# Mutating a nanobody against holo-[acyl-carrier-protein] synthase

The target is holo-[acyl-carrier-protein] synthase from Bacillota.

Target sequence: MIVGIGCDIIEIERIARAIKRESFIRRVFTAEEAAYCQRRGQQAAASFAARFAAKEAVLKALGTGLREGSLQEIAVDNDGLGKPLVQLSGHFAMLAKQLGVKNIQISLSHSRELATAYVIMEDDK

Starting nanobody, numbered sequentially along the chain: DVQLVESGGGLVQAGGSLRLSCAASGFTVSKYLMYWGRQAPGKGREWVSGILEGTNDKAYASSVKGRFTISRDNAKNTLYLQMNNLKPEDTALYYCARIDIKRPYDVLSYWGQGTQVTVSS

Co-folded model of the target and the binder:
């Protein structure tokens, strides 16, 4: 059964400006996420923006704001086929477990100007 | 009234150990998701460890895993954090929290005042 849903849209240019500061990257993204996004070359900003939107979508699906924990605890990874996956740790992993979340599905997309993410969280019942 | 009172902090040498306590009143600790967090001077709050309601799973921040252990004593309505092999970077104000996630549209945290831990070289 679905226990949470979230989506977010963000302007890629806002993220493009923010990622010029290393401290922003270190605060928001894991080293693995940053390396992945930076390897995208001209699409690096769009890749960062999609992951930022994913983190916001996860917060909405959990029904919480960023009061505790870090956005690094909501990581976007890829499986062996390149499909994006959400991995939770720390505070957000504990919230998800308390809510009975067993599966997290995510979809990322972007245009030239906007990045979006959709997140569905499911239990096993 | 919900109250959380931390104790057991102090000054300790690197490599030493401390046990923090969080005495709770106004609610039953085993019925809530409970956290330990910390805040070093000039830095944001950092999640340290959590324990699920009931007798459930525990989790730790990577910076403390293998060194810190969260537990609770339901008879005493008290949450504990055993801290071993302390490092100077563990210096912070440590606080416990109750996380209210069962109320629609309102995920509230209740925080104690905290107990200071200072680790010297």
């Amino acid at each position: 059964m679905i226990v949470g849903i979230g989506c977010d849209i963000i302007e890629i240019e806002r993220i493009a400006r923010a990622i010029k500061r290393e401290s922003f990257i270190r605060r928001v993204f894991t080293a693995e996420e940053a390396a992945y996004c930076q390897r995208r070359g001209q699409q690096a900003a769009a890749s960062f923006a999609a992951r930022f939107a994913a983190k916001e979508a996860v917060l909405k699906a959990l029904g919480t704001g960023l009061r505790e924990g870090s956005l690094q605890e909501i990581a976007v990874d890829n499986d062996g086929l390149g499909k994006p996956l959400v991995q939770l740790s720390g505070h957000f992993a504990m919230l998800a477990k308390q809510l009975g979340v067993k599966n997290i599905q995510i979809s990322l997309s972007h245009s030239r100007e906007l990045a979006t993410a959709y997140v569905i969280m499911e239990d096993d019942k | 009234d919900v109250q959380l009172v931390e104790s057991g902090g102090g000054l300790v040498q690197a490599g030493g150990s401390l046990r923090l306590s969080c005495a709770a009143s106004g609610f039953t600790v085993s019925k809530y998701l409970m956290y330990w967090g910390r805040q070093a001077p000039g830095k944001g709050r950092e999640w340290v460890s959590g324990i699920l309601e009931g007798t459930n799973d525990k989790a730790y921040a990577s910076s403390v895993k293998g060194r810190f252990t969260i537990s609770r004593d339901n008879a005493k309505n008290t949450l504990y954090l055993q801290m071993n092999n302390l490092k100077p970077e563990d210096t912070a104000l440590y606080y416990c929290a109750r996380i209210d996630i069962k109320r629609p549209y309102d995920v509230l945290s209740y925080w104690g005042q905290g107990t200071q831990v200072t680790v010297s070289s």

All structures and effects on binding here are computed estimates, and none has been tested by experiment.

1. Q: Would p.Asp57Lys with p.Ile101Val help or hurt the starting nanobody, our first parent? A: Hurt, by prediction. Binder Ile101 in CDR3 rests against target Leu95, Gln98 and Leu99, while Asp57 in CDR2 grazes target Met94 and Lys97. A lysine there might repel Lys97, but the variant has no reliable pose to check this against. The parent stays.

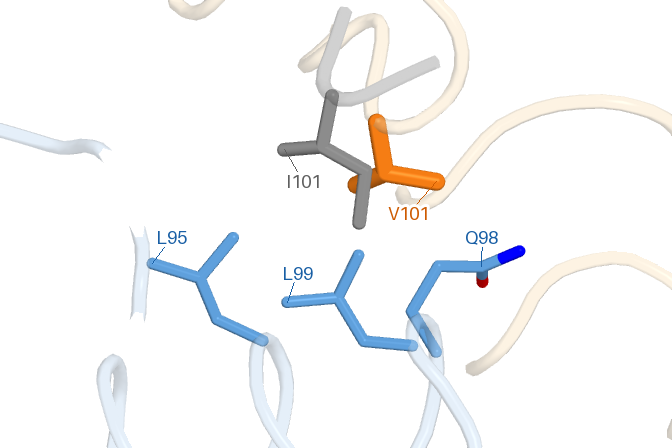
Close-up of p.Ile101Val, overlaid on the parent's pose near target Leu95, Gln98 and Leu99, with the old side chain gray, the new one orange and the target blue. Here and below, any dashes link polar atoms that lie close in one sampled model; the description keeps to bonds found in a majority of the models.

2. Q: Were the binder to carry p.Tyr35Phe, p.Leu52Gly and p.Lys102Arg, how would it fare? A: Likely worse than the parent, and its placement is uncertain. Phenylalanine lacks the hydroxyl with which binder Tyr35 can hydrogen-bond to target His91, and glycine cannot replace Leu52 against target Met94, Lys97 and Gln98. Either loss could matter. Binder Lys102 has no steady contact to lose.

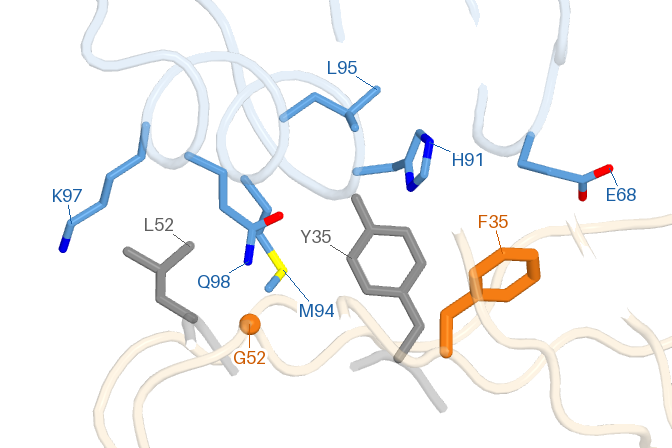
The sites of p.Tyr35Phe and p.Leu52Gly, with target His91, Met94, Lys97 and Gln98.

3. Q: Would the variant with p.Tyr35Arg and p.Gly50Tyr be preferred over the parent? A: No, the parent is predicted to bind better. Binder Tyr35 lies against target His91 and Met94, and Gly50 just reaches that methionine. Arginine and a new ring may crowd this patch, though no dependable pose emerges.

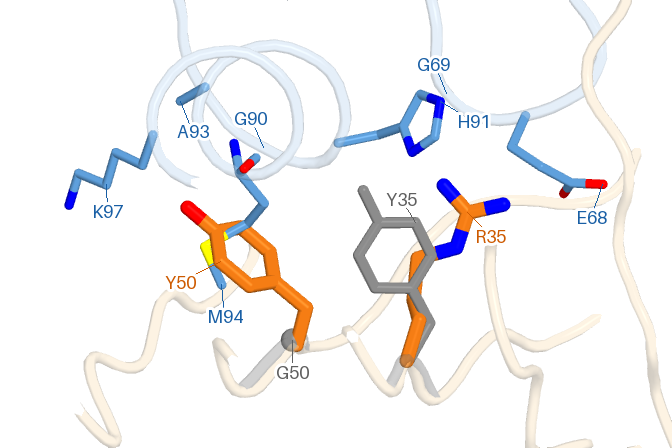
An overlay of p.Gly50Tyr and p.Tyr35Arg on the parent's pose, near target Glu68, His91 and Met94.

4. Q: How do p.Ile101Val and p.Lys102Ser change binding? A: They erode predicted binding. Valine trims the side chain that meets target Leu95, Gln98 and Leu99, and serine removes a charge with no steady partner. The variant cannot be placed confidently, so the cause remains open.

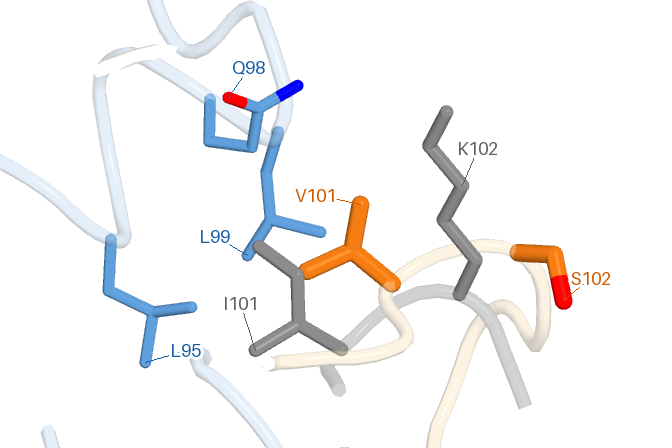
The mutations p.Ile101Val and p.Lys102Ser, with target Leu95, Gln98 and Leu99.

5. Q: Weaker or stronger: the binder with p.Leu52Phe, p.Glu53Lys and p.Thr55Ser? A: Weaker, as modelled, with no trustworthy pose. In the parent, Leu52 fits against target Met94, Lys97 and Gln98, Glu53 hydrogen-bonds to that glutamine, and Thr55 makes no lasting contact. A rigid ring may suit this helix surface less well than leucine.

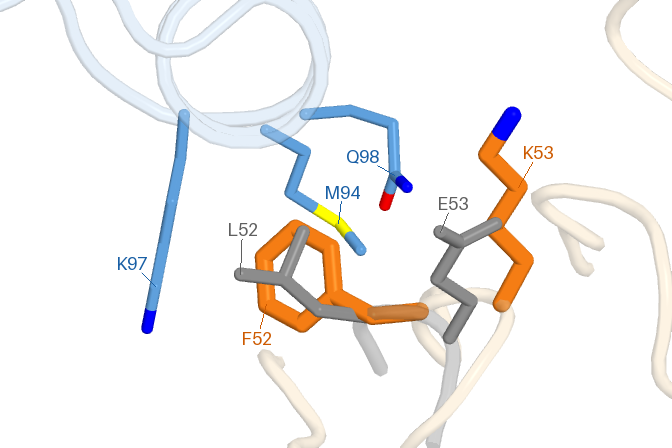
The mutations p.Leu52Phe and p.Glu53Lys, with target Met94, Lys97 and Gln98.

6. Q: Would p.Ile101Val with p.Ser109Tyr help or hurt the interaction? A: Help, by prediction, and this variant becomes the parent. Binder Ser109 only skims target Glu68, whereas Tyr109 hydrogen-bonds to target Thr64 and His91 and leans on Arg67 and His91. Binder Val101 keeps target Gln98 and Leu99 but loses Leu95. Binder Tyr35 and Tyr95 gain hydrogen bonds to target Glu68, and Tyr35 gives up one to His91. The new tyrosine's reach is a plausible explanation, although it is not tested alone.

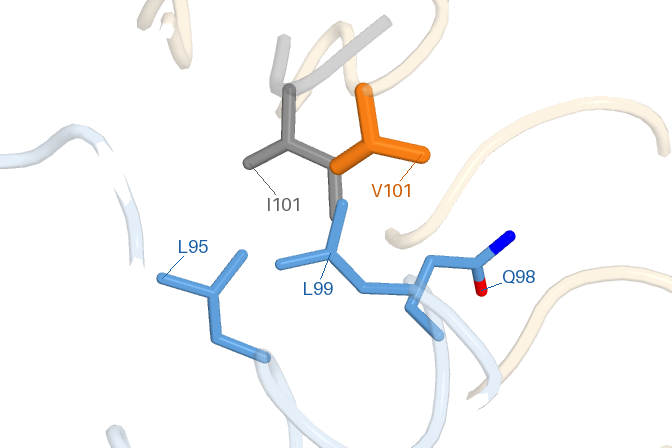
The site of p.Ile101Val, with target Leu95, Gln98 and Leu99.

7. Q: Were the binder to carry p.Glu53Lys, p.Ile99Thr and p.Val107Thr, how would it fare? A: Likely better than the parent, and all three are carried forward. Binder Thr107 keeps valine's backbone pairing with target Gly63, adds a hydrogen bond to that backbone, and packs against target Thr64 instead of Leu95. A small polar side chain may suit this loop. Binder Lys53 bonds to target Gln98 through its backbone, while Thr99 loosens isoleucine's contact with target Leu95. Binder Leu33 loses target Gln98, and Tyr35 its bond to target Glu68.

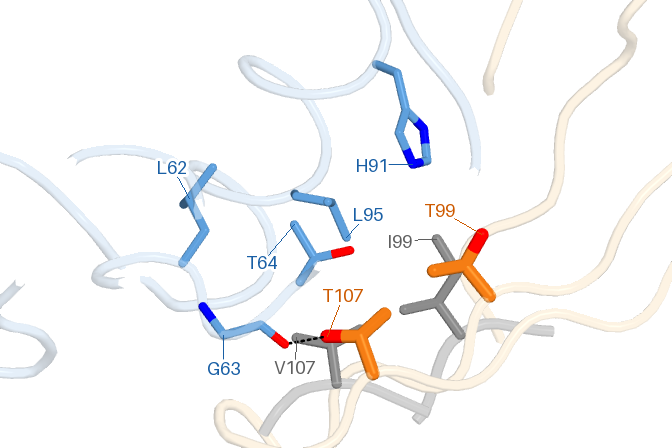
The mutations p.Val107Thr and p.Ile99Thr, with target Gly63, Thr64, His91 and Leu95.

8. Q: Would the variant with p.Val101Ile, p.Pro104Arg and p.Tyr105Phe be preferred? A: No, neither is predicted to bind better, so the parent stays. Isoleucine extends the contact from target Gln98 to Leu95 and Leu99. Binder Leu33 regains target Gln98, and binder Arg103 meets target Val3. Position 104 still lacks a steady partner, and 105 still only brushes target Gly63. Added contacts need not bring an advantage.

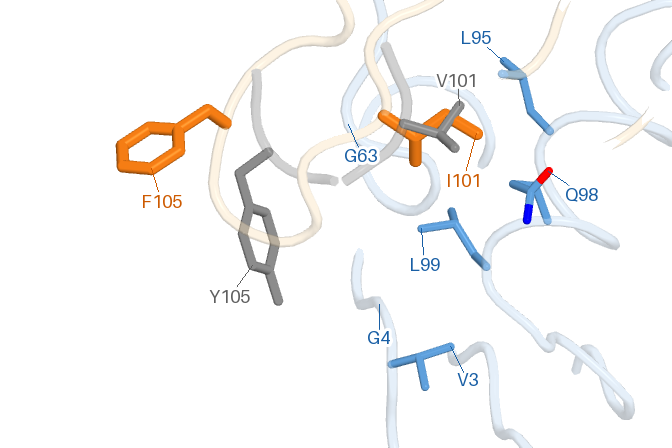
The mutations p.Val101Ile and p.Tyr105Phe, with target Gly63, Leu95, Gln98 and Leu99.

9. Q: Briefly, how do p.Gly50Phe and p.Val101Thr change binding? A: They sharply erode it in the prediction, leaving no convincing pose. Binder Gly50, beside target Met94, may have no room for a ring. Threonine also puts a hydroxyl where Val101 offers a nonpolar surface to target Gln98.

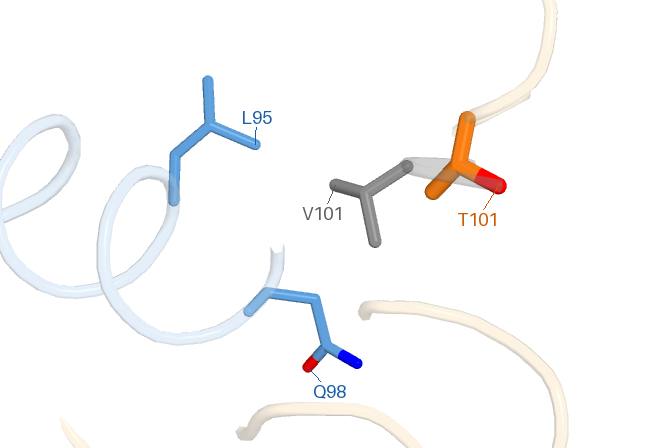
The site of p.Val101Thr, with target Leu95 and Gln98.

10. Q: Weaker or stronger: the binder with p.Thr107Val and p.Tyr109Ser? A: Weaker, as computed. Valine keeps the backbone pairing with target Gly63 but loses threonine's additional bond. Serine barely reaches target Leu66, giving up tyrosine's contacts with Thr64, Arg67, Glu68 and His91. These losses seem to outweigh gains such as a hydrogen bond from binder Trp47 to target His91.

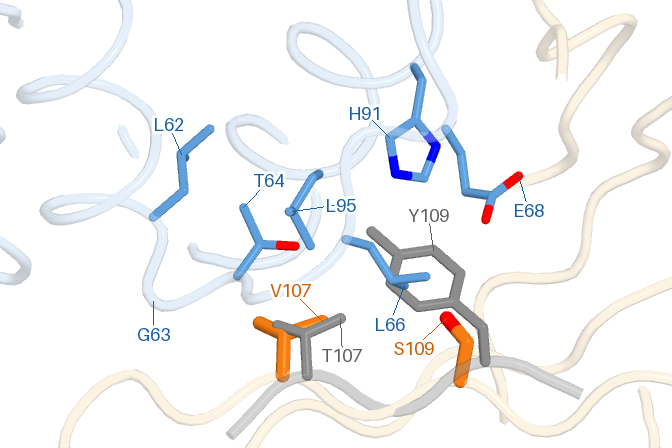
The mutations p.Thr107Val and p.Tyr109Ser, with target Gly63, Thr64, Leu66 and His91.

11. Q: Would p.Gly50Arg with p.Ile51Pro help or hurt? A: Hurt badly, by prediction. Both parent residues only graze target Met94, so there is little contact to lose. Arginine's bulk or proline's backbone constraint may distort the start of CDR2, but the variant's pose is too uncertain to tell.

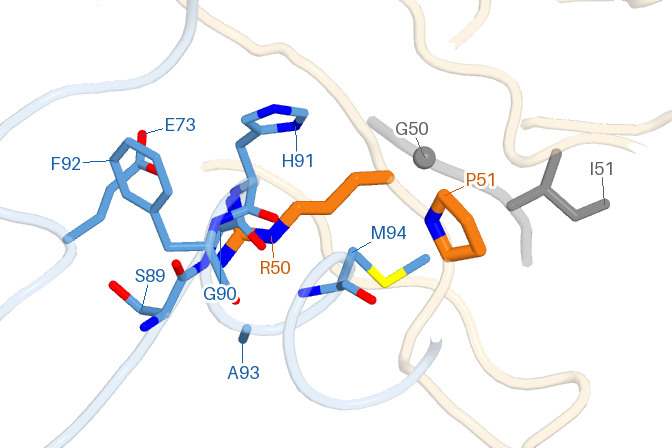
An overlay of p.Gly50Arg and p.Ile51Pro on the parent's pose, near target Gly90, His91 and Met94.

12. Q: Were the binder to carry p.Asn56Asp and p.Pro104Arg, how would it fare? A: Likely far better than the parent, which it replaces. Neither position holds the target steadily before or after, so direct contacts do not explain the gain. Elsewhere, binder Leu33 regains target Gln98, binder Tyr35 bonds to target Glu68 again, and binder Arg103 meets target Val3, while binder Tyr109 leaves Glu68. Altered loop shape or electrostatics may be responsible.

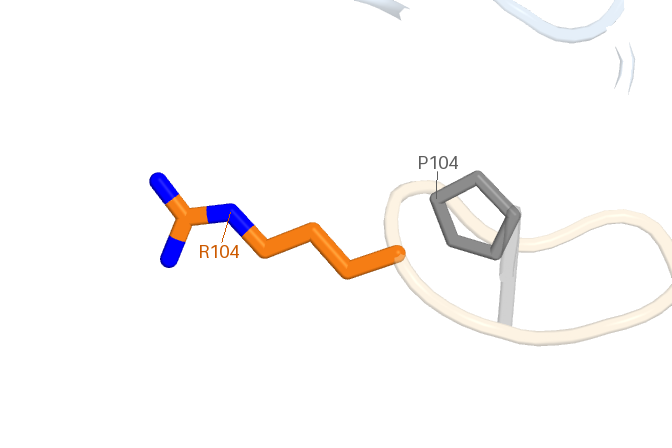
The site of p.Pro104Arg, with the earlier binder overlaid on the variant's pose and no target residue near enough to draw.

13. Q: Would the variant with p.Gly50Arg, p.Lys58Arg and p.Val101Tyr be preferred? A: No, the parent is expected to bind far better. Binder Lys58 has no steady contact, but the other mutations add bulk beside target Met94 and where Val101 meets target Gln98 and Leu99. Crowding is plausible, though no reliable pose confirms it.

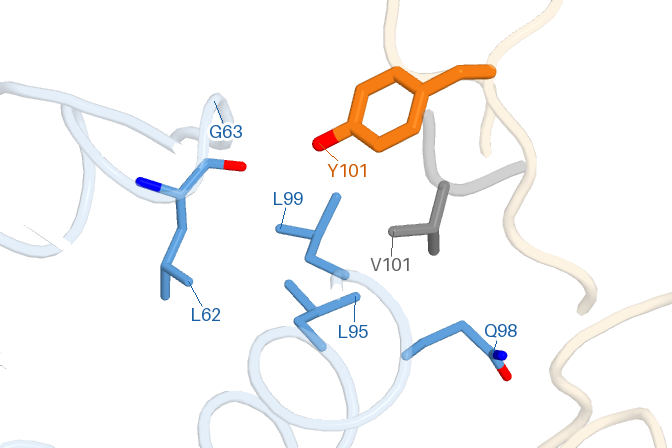
An overlay of p.Val101Tyr on the parent's pose, near target Leu95, Gln98 and Leu99.

14. Q: In short, how do p.Leu52Tyr and p.Lys102Ser change binding? A: They reduce modelled binding. Tyrosine meets target Met94, Lys97 and Gln98 as leucine does, and serine, like lysine, skims target Leu99. Binder Leu33 loses target Leu95, while binder Asp106 and Tyr109 pick up target Gly63 and Glu68, respectively. These shifts offer no clear explanation.

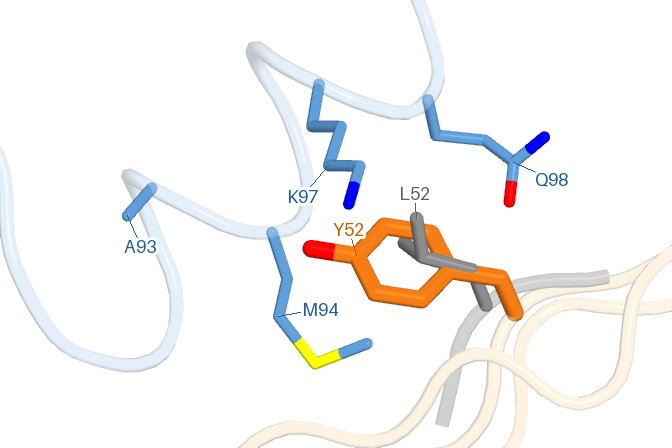
The site of p.Leu52Tyr, with target Met94, Lys97 and Gln98.

15. Q: Weaker or stronger: the binder with p.Lys58Ser and p.Thr107Tyr? A: Much weaker, by prediction. Binder Tyr107 bonds to the backbone of target Leu62 and lies against Leu62, Thr64 and Leu95. The backbone pairing with target Gly63 passes from binder position 107 to Tyr105, suggesting that CDR3 shifts. Binder Arg103 loses target Val3 and its bond to Leu99, and binder Tyr35 its bond to target Glu68. The new serine merely grazes target Met94.

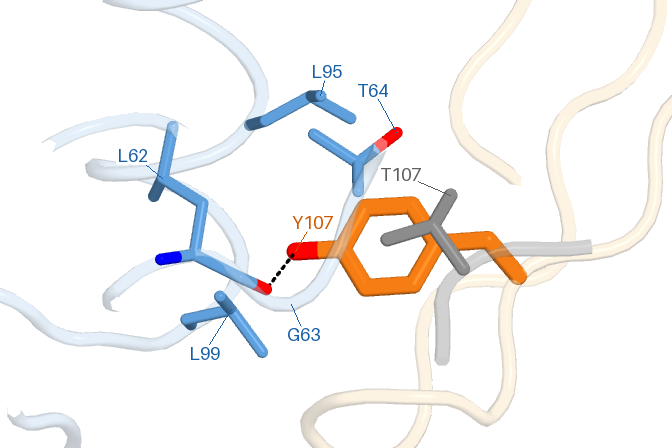
The site of p.Thr107Tyr, with target Leu62, Gly63, Thr64 and Leu95.

16. Q: Would p.Leu33Gln with p.Tyr35Phe help or hurt? A: Hurt greatly, as modelled. Binder Leu33 in CDR1 spans target Met94, Leu95 and Gln98, whereas polar glutamine keeps only Met94. Phenylalanine preserves the ring's packing against target Glu68 and His91 but cannot hydrogen-bond to the carboxylate. Both losses may contribute.

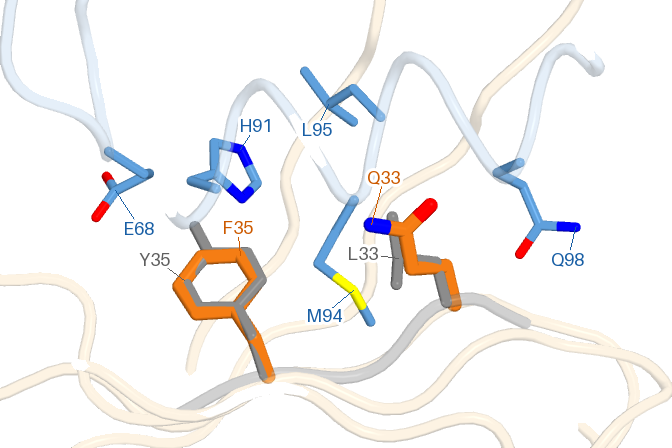
The mutations p.Leu33Gln and p.Tyr35Phe, with target Glu68, His91, Met94, Leu95 and Gln98.

17. Q: Were the binder to carry p.Leu33Ile and p.Tyr109Arg, how would it fare? A: Likely far worse than the parent, with no settled pose. Isoleucine branches closer to the backbone and may fit target Met94, Leu95 and Gln98 poorly. Arginine replaces the tyrosine bonded to target Thor64 and His91, and could repel target Arg67.

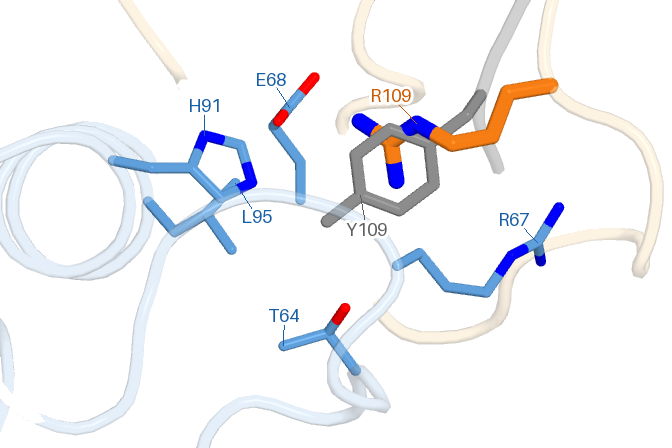
An overlay of p.Tyr109Arg on the parent's pose, near target Thr64, Arg67 and His91.

18. Q: Would the variant with p.Leu33Ile and p.Thr107Val be preferred? A: No, the parent's predicted binding is far better. Binder Ile33 keeps target Gln98 but loses Met94 and Leu95. Binder Val107 touches target Thor64 and Leu95, and its backbone bonds to Arg67 instead of Gly63. Binder Tyr35, Val101 and Arg103 lose packing against target His91, Gln98 and Val3, respectively. Conservative mutations can apparently unsettle much of an interface.

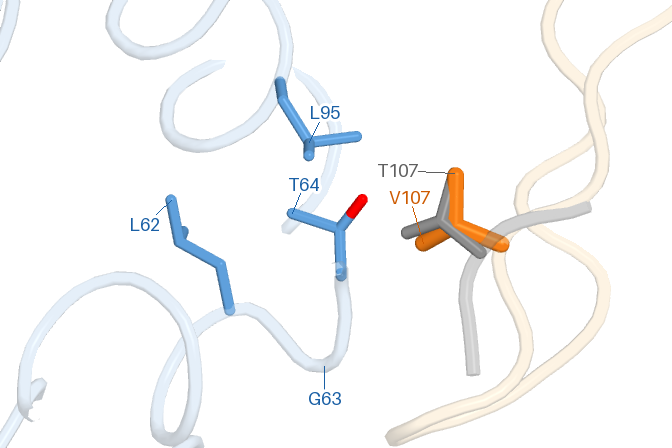
The site of p.Thr107Val, with target Leu62, Gly63, Thor64 and Leu95.

The best design overall is variant 12, which has a confidently modelled interface and is predicted to bind far better than the start. It carries p.Glu53Lys, p.Asn56Asp, p.Ile99Thr, p.Ile101Val, p.Pro104Arg, p.Val107Thr and p.Ser109Tyr.

Final sequence: DVQLVESGGGLVQAGGSLRLSCAASGFTVSKYLMYWGRQAPGKGREWVSGILKGTDDKAYASSVKGRFTISRDNAKNTLYLQMNNLKPEDTALYYCARTDVKRRYDTLYYWGQGTQVTVSS

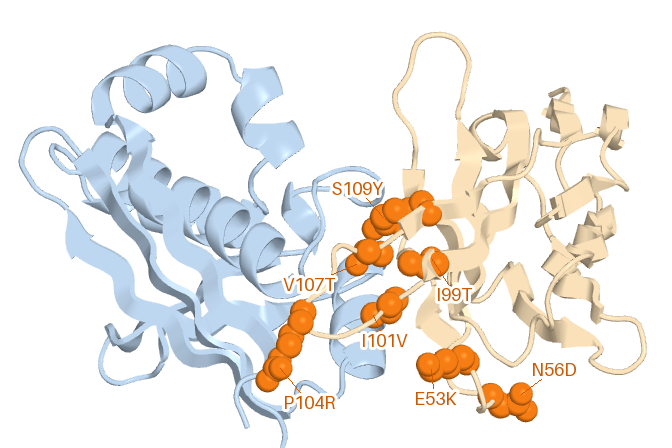
The final complex, with the target pale blue, the binder pale orange and side chains that differ from the start as orange spheres.

Along the target helix from His91 to Leu99, the predictions favor moderately sized aliphatic side chains: leucine at binder positions 33 and 52, and valine or perhaps isoleucine at 101. Binder Trp47 adds aromatic packing, and the backbone of Lys53 bonds to target Gln98. Binder Asp57 and Arg103 form salt bridges with target Lys97 and Asp123, respectively.

Toward the target loop from Gly63 to Glu68, they favor hydroxyl-bearing residues. Binder Tyr35 and Tyr95 bond to target Glu68, Tyr109 bridges target Thor64 and His91, and compact Thr107 pairs its backbone with target Gly63. Binder Asp56 and Arg104 are favored together despite lacking steady contacts.

The predictions disfavor variants that add bulk at binder position 50, put rings at 52 or 107, or replace Leu33, Tyr35 or Tyr109. Because every variant combines mutations, each preference at a single position remains an inference.